Client: The target is an Spx/MgsR family RNA polymerase-binding regulatory protein: MSITLYGIHNCDTCRKARRWLDEQGINHGWHDLRKDGLDDAMVNRWLDEIGSDKLINRRGPSWRKLTDKDKDRANEGDAAVFVANPTIIKRPVLNQNGTLRVGFQADDWTTLFKR

The starting antibody Fv, numbered sequentially along each chain, is: VH: DVQLQESGPSLVKPSQTLSLTCSVTGDSISSDRWSWIRKFPGNRLEYMGYVTESGSAIYNPSLKSRISITRDTSKNQYYLDLNSVTTEDTATYYCANHRQTYWGQGTLVTVSA VL: DIVLTQSPATLSVTPGNSVSLSCRASQSVAFHLHWYQQKSHESPRLLIKFTSESMSGIPSRFSGSGSGTDFTLSINSVETEDFGMYFCQQRNAKPRTFGGGTKLEIK

A model of the two together, with the target as the first chain:
């Protein structure tokens, strides 16, 4: 069984997700997008499995600061835009045994992890 | 449980529009992304494009001026329109989800005068 | 477009023997290389995603390996049900592209 969370150190939702997993006794890896790295291949997998519609955090200041051209690139799945602007990625990204999801909701994760 | 089924004409004349329907059962079409793929005589596969959960479409650049992929969520169907076909468009056409884990059975479309 | 070259084009094997199918990319596709099986009159079936991740229900005799530009599908102890076409696909660059296929046939 392999569980990895991807996110940013100071993200409240990421902290809540990690705390929830710890409270359930579920071991997991943690990958900080800034400290541990983010490259085109990682983002391309997330775009392939999740899609740009679901992967983009459109409500944050990072998205609002992008040019229209870069917003179009992100919407079309250009990984370089996400690598350059990791905070436009919805967090956390969960990889559970090769299945990818975004975001944290305790009720959803109770069902997902059969708790 | 997810099943996909292609339907449409098996014969299309050159210069016409090839129009196909994919009917999806066992899942809502609005919850996923959906693709068209074709296989030419001689076993060459070509990825044609897909439609997203929001209804946007992304196309193979080699087809971008001729292709349209749309959907109707009320019918749980999505569609391929390929304009201005030639005999080079003769192929078996498959619908599939974007992850390509579920495929239709494929439908042969012959483009011939 | 990224060109995927599969070799050999045809591979004849006696059931019970093991084989390896090659897929080589014209430029790096990182780990974004997928394998499909297609039998006569059937749709393609995804066997292996992302180089080495076996799909649910795929027999353990199928395994994938490689990285970058060189990838291998291995079939340990081929069974009669395994004969058919095998295609690789890359999803690292747009558009997604397929290899020309390897036909696995009985010797």
């Amino acid at each position: 069984m392999s569980i990895t969370l991807y996110g940013i150190h100071n993200c409240d939702t990421c902290r809540k997700a990690r705390r929830w997993l710890d409270e359930q006794g579920i071991n997991h890896g943690w990958h900080d997008l800034r400290k541990d790295g983010l490259d085109d291949a990682m983002v391309n997998r997330w775009l392939d499995e999740i899609g740009s519609d679901k992967l983009i955090n459109r409500r944050g200041p990072s998205w609002r600061k992008l040019t229209d051209k870069d917003k179009d690139r992100a919407n079309e799945g250009d990984a370089a835009v996400f690598v350059a602007n990791p905070t436009i990625i919805k967090r956390p990204v969960l990889n559970q045994n090769g299945t990818l999801r975004v975001g944290f909701q305790a009720d959803d994760w109770t069902t997902l992890f059969k708790r | 449980d997810v099943q996909l089924q292609e339907s449409g004409p098996s014969l299309v004349k050159p210069s016409q529009t090839l129009s196909l329907t994919c009917s999806v059962t066992g899942d809502s079409i609005s919850s996923d992304r959906w693709s068209w793929i074709r296989k030419f005589p001689g076993n060459r596969l070509e990825y044609m494009g897909y439609v997203t959960e929001s209804g946007s479409a992304i196309y193979n650049p080699s087809l971008k001026s001729r292709i349209s992929i749309t959907r109707d969520t009320s019918k749980n169907q999505y569609y391929l329109d390929l304009n201005s076909v030639t005999t080079e468009d003769t192929a078996t056409y498959y619908c599939a989800n974007h992850r390509q884990t579920y495929w239709g059975q494929g439908t042969l479309v012959t483009v011939s005068a | 477009d990224i060109v995927l070259t599969q070799s050999p084009a045809t591979l004849s094997v006696t059931p019970g023997n093991s084989v390896s199918l090659s897929c080589r990319a014209s430029q790096s596709v990182a780990f974004h290389l997928h394998w499909y099986q297609q039998k006569s009159h059937e749709s393609p079936r995804l066997l292996i995603k992302f180089t080495s991740e076996s799909m649910s229900g795929i027999p353990s005799r199928f395994s994938g390996s490689g990285s970058g530009t060189d990838f291998t599908l291995s079939i340990n102890s081929v069974e009669t049900e395994d004969f058919g076409m095998y295609f690789c696909q890359q999803r690292n660059a747009k558009p997604r592209t397929f290899g020309g296929g390897t036909k696995l046939e009985i010797k």

Where does it sit?

Consultant: On a largely helical target surface from Ala41 to Lys54, with Glu76 and Gly98 nearby. All structures and changes in binding here come from computation, not measurement.

Client: What about aspartate in place of heavy-chain Ser31, with tyrosine in place of light-chain Phe50? The serine grazes target Lys54; the phenylalanine lies against Arg45 and Glu49.

Consultant: The variant ranks better and becomes the baseline. Asp31 makes a backbone hydrogen bond to target Lys54, while Tyr50 keeps the packing and hydrogen-bonds to Asp48 and Glu49. Either could explain the gain.

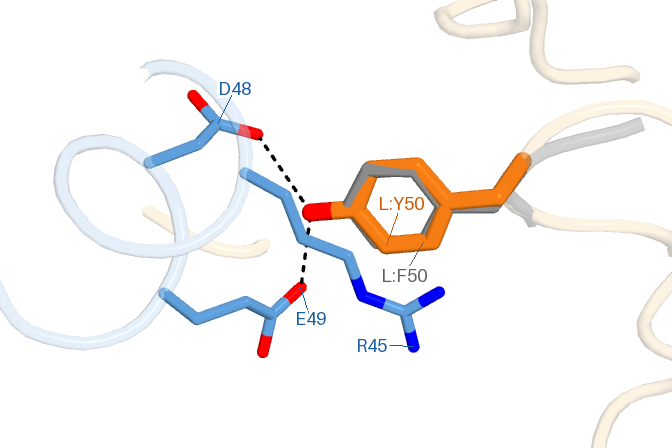
Tyrosine in place of light-chain Phe50, with the old side chain gray, the new orange, and target Arg45, Asp48 and Glu49 blue. Throughout, dashed lines are the polar contacts of just the one model drawn; the text counts only contacts that most of the models share.

Client: And leucine in place of light-chain His32, which packs against target Ala41, Asn44 and Arg45 and hydrogen-bonds to Ala41's backbone?

Consultant: It outperforms the baseline in silico and is carried forward. Leucine keeps the packing without the hydrogen bond, suggesting that nonpolar fit matters more here.

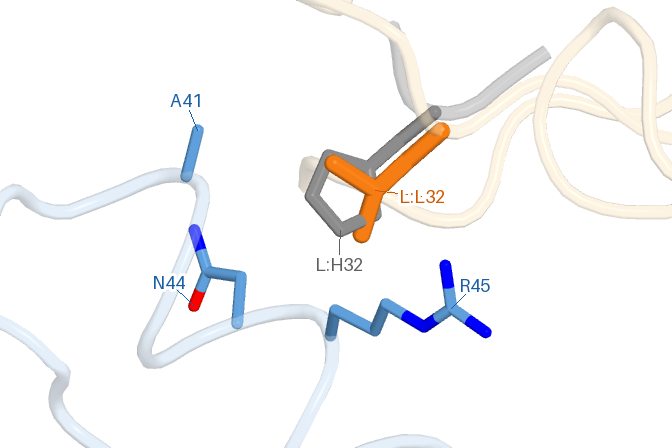
Leucine in place of light-chain His32, beside target Ala41, Asn44 and Arg45.

Client: Arginine in place of heavy-chain Thr52, with proline in place of heavy-chain Ile58? The threonine hydrogen-bonds to target Asp53; the isoleucine has no lasting contact.

Consultant: The pair is predicted to be advantageous, and both join the baseline. Arg52 rests against target Asp53, whose charge may suit it, while Pro58 makes no consistent contact. Their contributions cannot be separated.

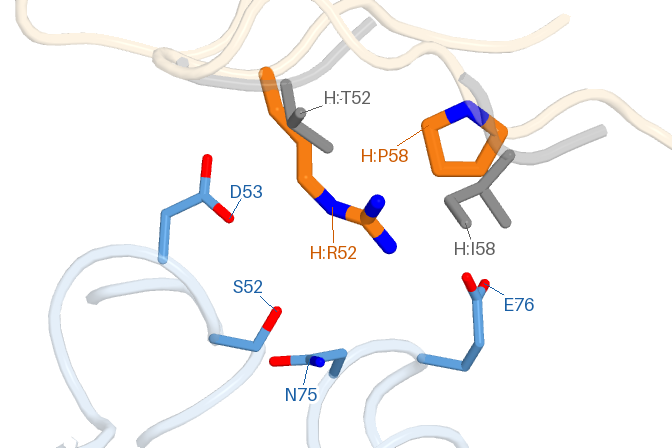
Arginine in place of heavy-chain Thr52 and proline in place of Ile58, near target Asp53 and Glu76.

Client: Lysine in place of heavy-chain Arg33, with arginine in place of heavy-chain Ser54? Arg33 hydrogen-bonds to the target backbone at Leu47, Asp48 and Glu49; Ser54 hydrogen-bonds to Asp53.

Consultant: This ranks worse. Lys33 loses the backbone bonds, and Arg54 forms a salt bridge with target Asp53 but approaches the like-charged Arg58. Either could cost something.

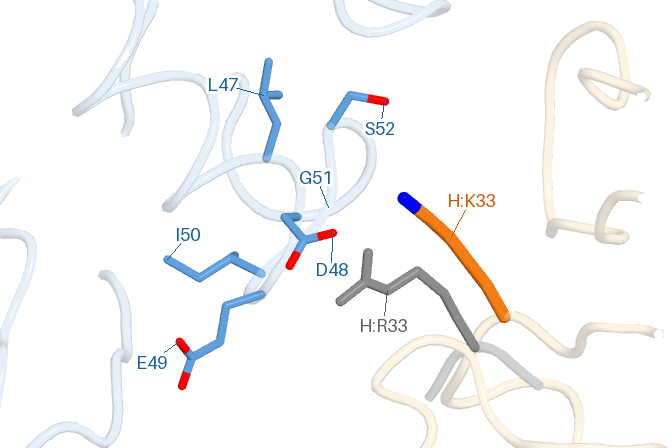
Lysine in place of heavy-chain Arg33, beside target Leu47, Asp48 and Glu49.

Client: What of phenylalanine back in place of light-chain Tyr50, which in the baseline touches target Arg45 and hydrogen-bonds to Asp48?

Consultant: The ranking hardly moves, so tyrosine stays. Phenylalanine packs against target Arg45 and Glu49. The hydroxyl seems dispensable, hinting that heavy-chain Asp31 supplied the earlier gain.

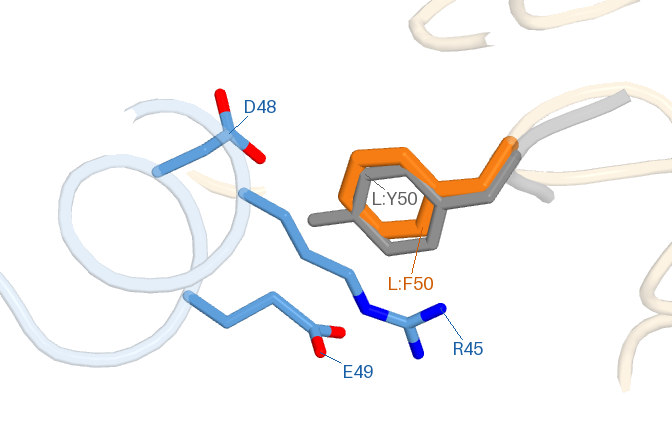
Phenylalanine in place of light-chain Tyr50, beside target Arg45, Asp48 and Glu49.

Client: Leucine in place of heavy-chain Arg33, with its bonds to the target backbone?

Consultant: By the model, that is less likely to bind. Leucine only brushes target Ile50 and Gly51. Arginine's branched, hydrogen-donating tip probably suits the backbone carbonyls in a way neither leucine nor lysine matches.

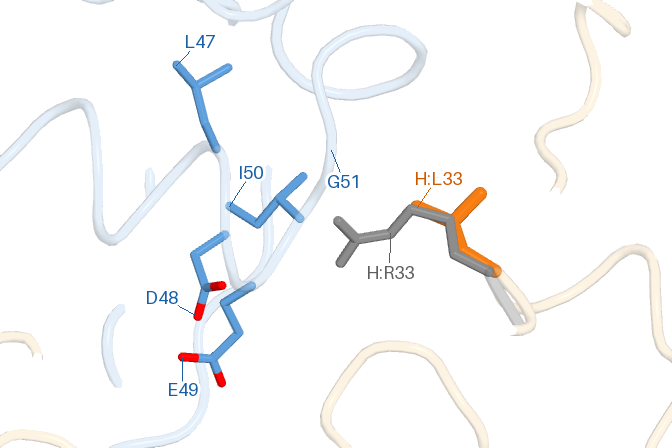
Leucine in place of heavy-chain Arg33, beside target Leu47 through Gly51.

Client: Tyrosine in place of heavy-chain Glu53, which forms a salt bridge with target Lys54 but sits near the like-charged Asp53?

Consultant: It is predicted to be tolerated, without gain, and is not kept. Tyrosine packs against both and makes a backbone hydrogen bond to target Asp53, perhaps offsetting the lost salt bridge and neighboring hydrogen bonds.

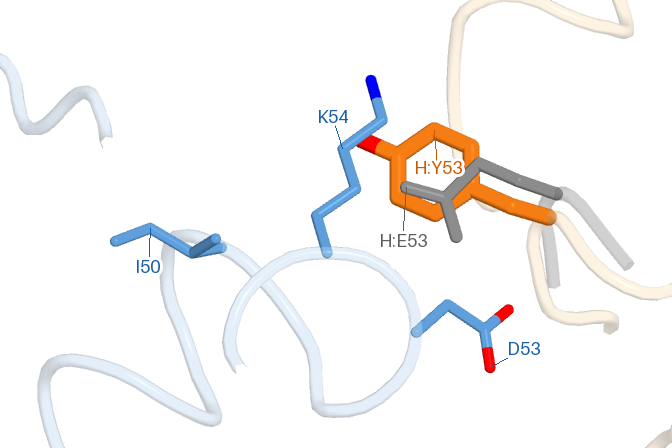
Tyrosine in place of heavy-chain Glu53, beside target Asp53 and Lys54.

Client: Tyrosine in place of light-chain Leu32, with methionine in place of light-chain Arg96? The leucine contacts target Ala41, Asn44 and Arg45; the arginine pairs with Asp48.

Consultant: The variant underperforms badly in silico. Tyr32 hydrogen-bonds to the target backbone, but light-chain Phe31 and Asn92 lose their contacts, and Met96 makes no stable one. Crowding by the ring is plausible, as is the missing salt bridge.

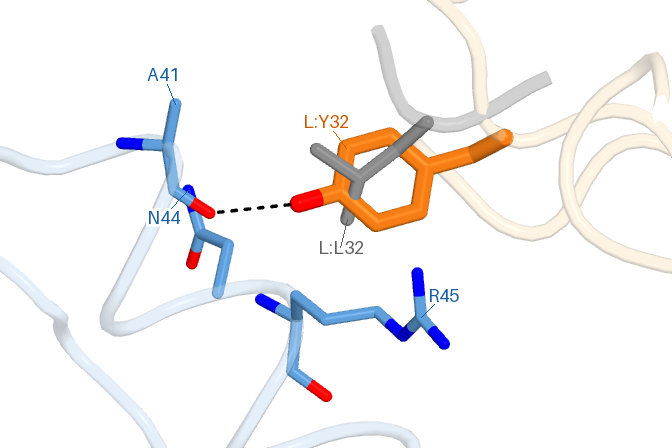
Tyrosine in place of light-chain Leu32, beside target Ala41, Asn44 and Arg45.

Client: Aspartate in place of light-chain Tyr50, with tyrosine in place of light-chain Arg91? Tyr50 touches target Arg45 and Asp48; Arg91 forms a salt bridge with Asp48.

Consultant: That ranks far worse. Asp50 pairs with target Arg45, but Tyr91 merely packs against Asp48, and backbone bonds to Glu49 and Gly98 disappear elsewhere. Trading a ring for an acid and a base for a ring may suit this acidic patch poorly.

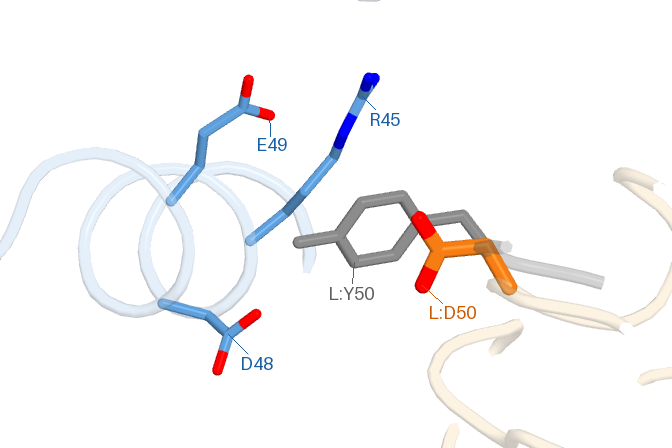
Aspartate in place of light-chain Tyr50, beside target Arg45, Asp48 and Glu49.

Client: Glutamine in place of heavy-chain Thr101, which has no regular contact, with phenylalanine in place of light-chain Tyr50, against target Arg45 and Asp48?

Consultant: It ranks about level, so the baseline stands. Gln101 stays uninvolved, and Phe50 covers target Arg45, Asp48 and Glu49. Again the ring seems sufficient.

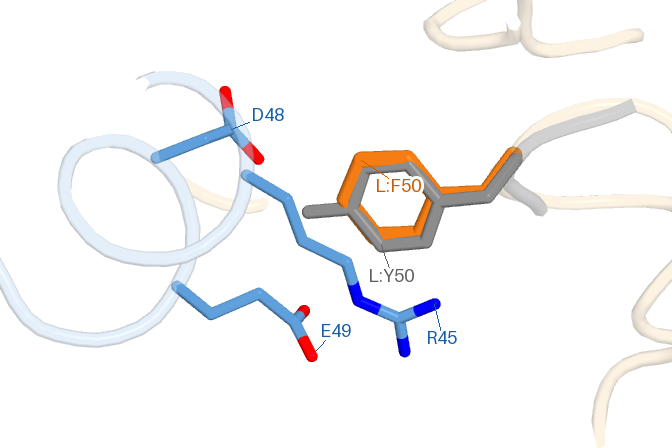
Phenylalanine in place of light-chain Tyr50, near target Arg45, Asp48 and Glu49.

Client: Lysine in place of heavy-chain Arg99, with tyrosine in place of light-chain Arg91? They form salt bridges with target Glu49 and Asp48 respectively, and Arg99 also bonds to Glu49's backbone.

Consultant: The combination is predicted to be very damaging. Lys99 keeps its salt bridge but loses the backbone bond, and Tyr91 offers only packing. Both losses may contribute.

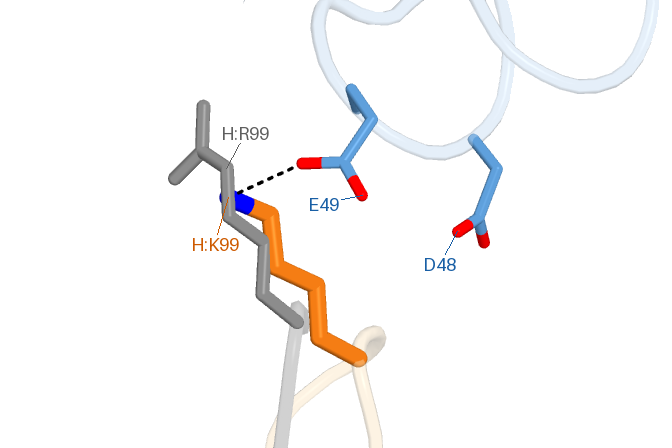
Lysine in place of heavy-chain Arg99, beside target Asp48 and Glu49.

Client: Leucine in place of heavy-chain Arg33, with tyrosine in place of light-chain Arg91? Both arginines engage target Asp48, and Arg33 also reaches Leu47 and Glu49.

Consultant: The model finds this much less likely to bind and settles on no reliable arrangement, so new contacts cannot be read. Leu33 alone costs less, which casts suspicion on Tyr91.

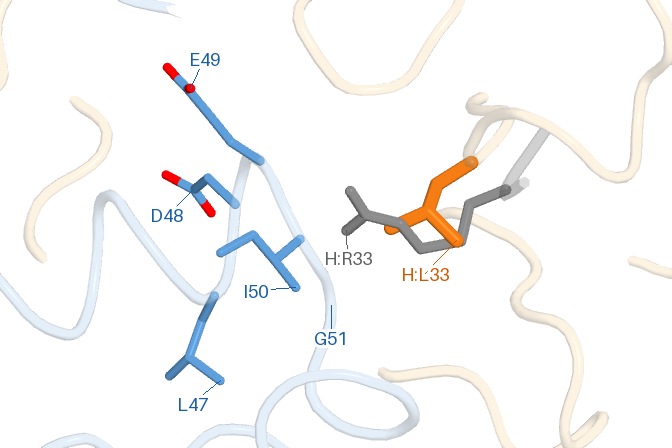
Leucine in place of heavy-chain Arg33, with target Leu47 through Gly51.

Client: Leucine in place of light-chain Ala30, with arginine in place of light-chain Lys94? The alanine skims target Ala41; the lysine hydrogen-bonds to Glu76's backbone.

Consultant: It underperforms in silico. Leu30 gains packing against target Asp40 and Ala41, and Arg94 adds a salt bridge with Glu76. Light-chain Leu32 loses touch with target Arg45, but the contacts give no clear explanation.

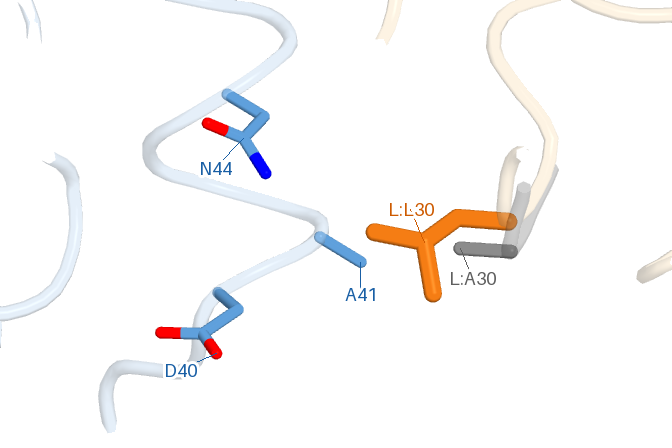
Leucine in place of light-chain Ala30, beside target Asp40, Ala41 and Asn44.

Client: Glutamine in place of heavy-chain Arg52, with tyrosine in place of light-chain Phe31? The arginine touches target Asp53; the phenylalanine touches Ala41 and Arg45.

Consultant: The pair ranks worse. Gln52 still meets target Asp53, though uncharged, Tyr31 loses Ala41, and heavy-chain Glu53 parts from target Lys54. Either replacement could be responsible.

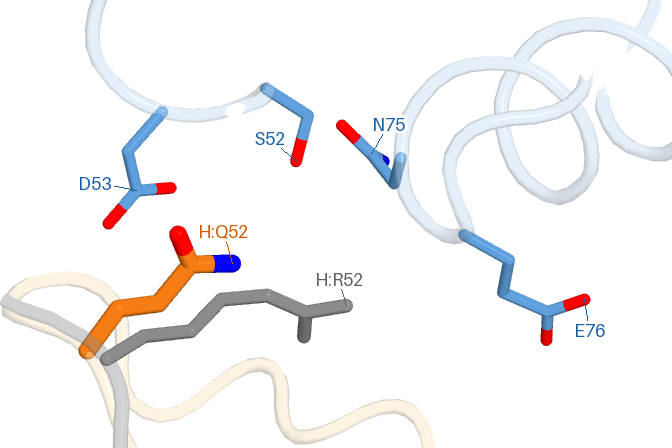
Glutamine in place of heavy-chain Arg52, near target Ser52 and Asp53.

Client: Asparagine in place of heavy-chain Ser54, with glutamate in place of light-chain Arg96? The serine hydrogen-bonds to target Asp53; the arginine pairs with Asp48.

Consultant: Together they are predicted to be neutral, and neither is kept. Asn54 preserves the hydrogen bonds and adds packing, while Glu96 puts like charge near target Asp48. Unless the effects cancel, that salt bridge is expendable, pointing to light-chain Tyr32 for the earlier drop.

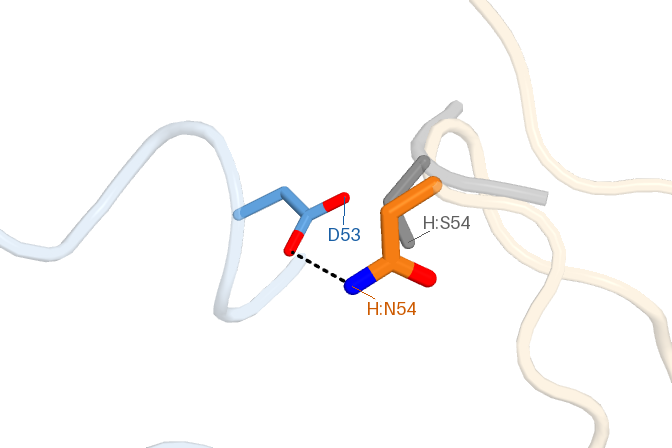
Asparagine in place of heavy-chain Ser54, beside target Asp53.

Client: Serine in place of light-chain Arg91, another salt-bridge partner of target Asp48?

Consultant: It performs much like the baseline in silico, and arginine stays. Serine hydrogen-bonds to target Asp48, so a polar partner appears sufficient. Tyrosine's bulky ring may be the trouble here, though it never appears alone.

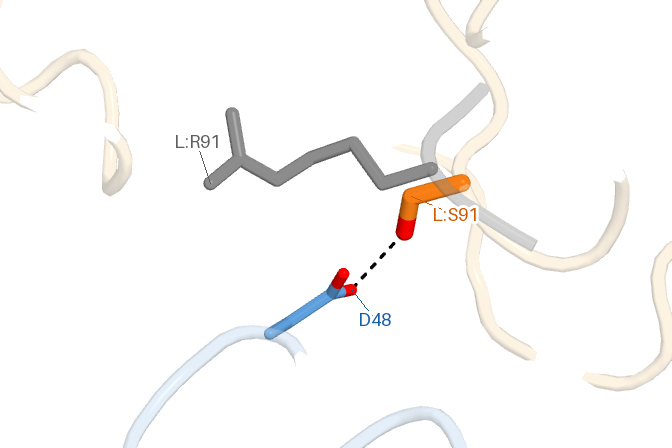
Serine in place of light-chain Arg91, beside target Asp48.

Client: Valine in place of light-chain Leu32, which packs against target Ala41, Asn44 and Arg45?

Consultant: The replacement is predicted to be severely damaging. Valine scarcely reaches target Ala41, and light-chain Lys49 loses its salt bridge with target Glu49. Being nonpolar is apparently insufficient without leucine's length.

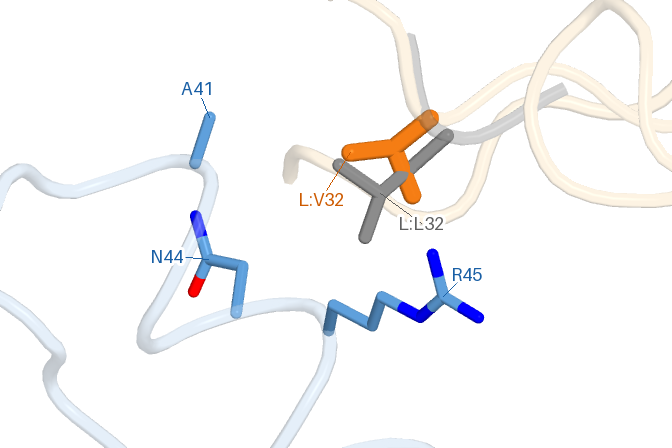
Valine in place of light-chain Leu32, beside target Ala41, Asn44 and Arg45.

Client: Which design ranks best overall?

Consultant: The baseline carrying heavy-chain Asp31, Arg52 and Pro58 with light-chain Leu32 and Tyr50. It ranks far better than the start, with a confidently predicted interface: VH: DVQLQESGPSLVKPSQTLSLTCSVTGDSISDDRWSWIRKFPGNRLEYMGYVRESGSAPYNPSLKSRISITRDTSKNQYYLDLNSVTTEDTATYYCANHRQTYWGQGTLVTVSA VL: DIVLTQSPATLSVTPGNSVSLSCRASQSVAFLLHWYQQKSHESPRLLIKYTSESMSGIPSRFSGSGSGTDFTLSINSVETEDFGMYFCQQRNAKPRTFGGGTKLEIK

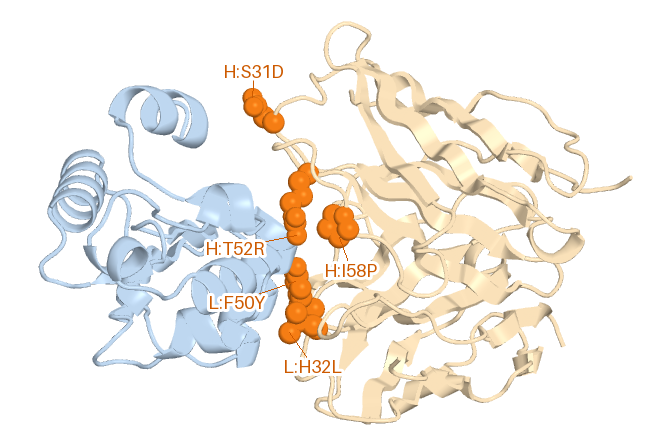
The final complex, target pale blue and binder pale orange, with side chains that differ from the start as orange spheres.

Client: So what does this target want?

Consultant: The predictions most clearly favor leucine at light-chain 32, against target Ala41, Asn44 and Arg45, and arginine at heavy-chain 33, against the backbone from Leu47 to Glu49. They accept either phenylalanine or tyrosine at light-chain 50, and arginine or serine at light-chain 91. Less certainly, they favor heavy-chain Asp31, Arg52 and Arg99, facing target Lys54, Asp53 and Glu49 respectively.

They disfavor valine at light-chain 32 and leucine at heavy-chain 33. From paired replacements only, they also caution against tyrosine at light-chain 32 or 91, aspartate at light-chain 50, and lysine at heavy-chain 33 or 99. Close fit and backbone hydrogen bonds appear to count for more than extra salt bridges.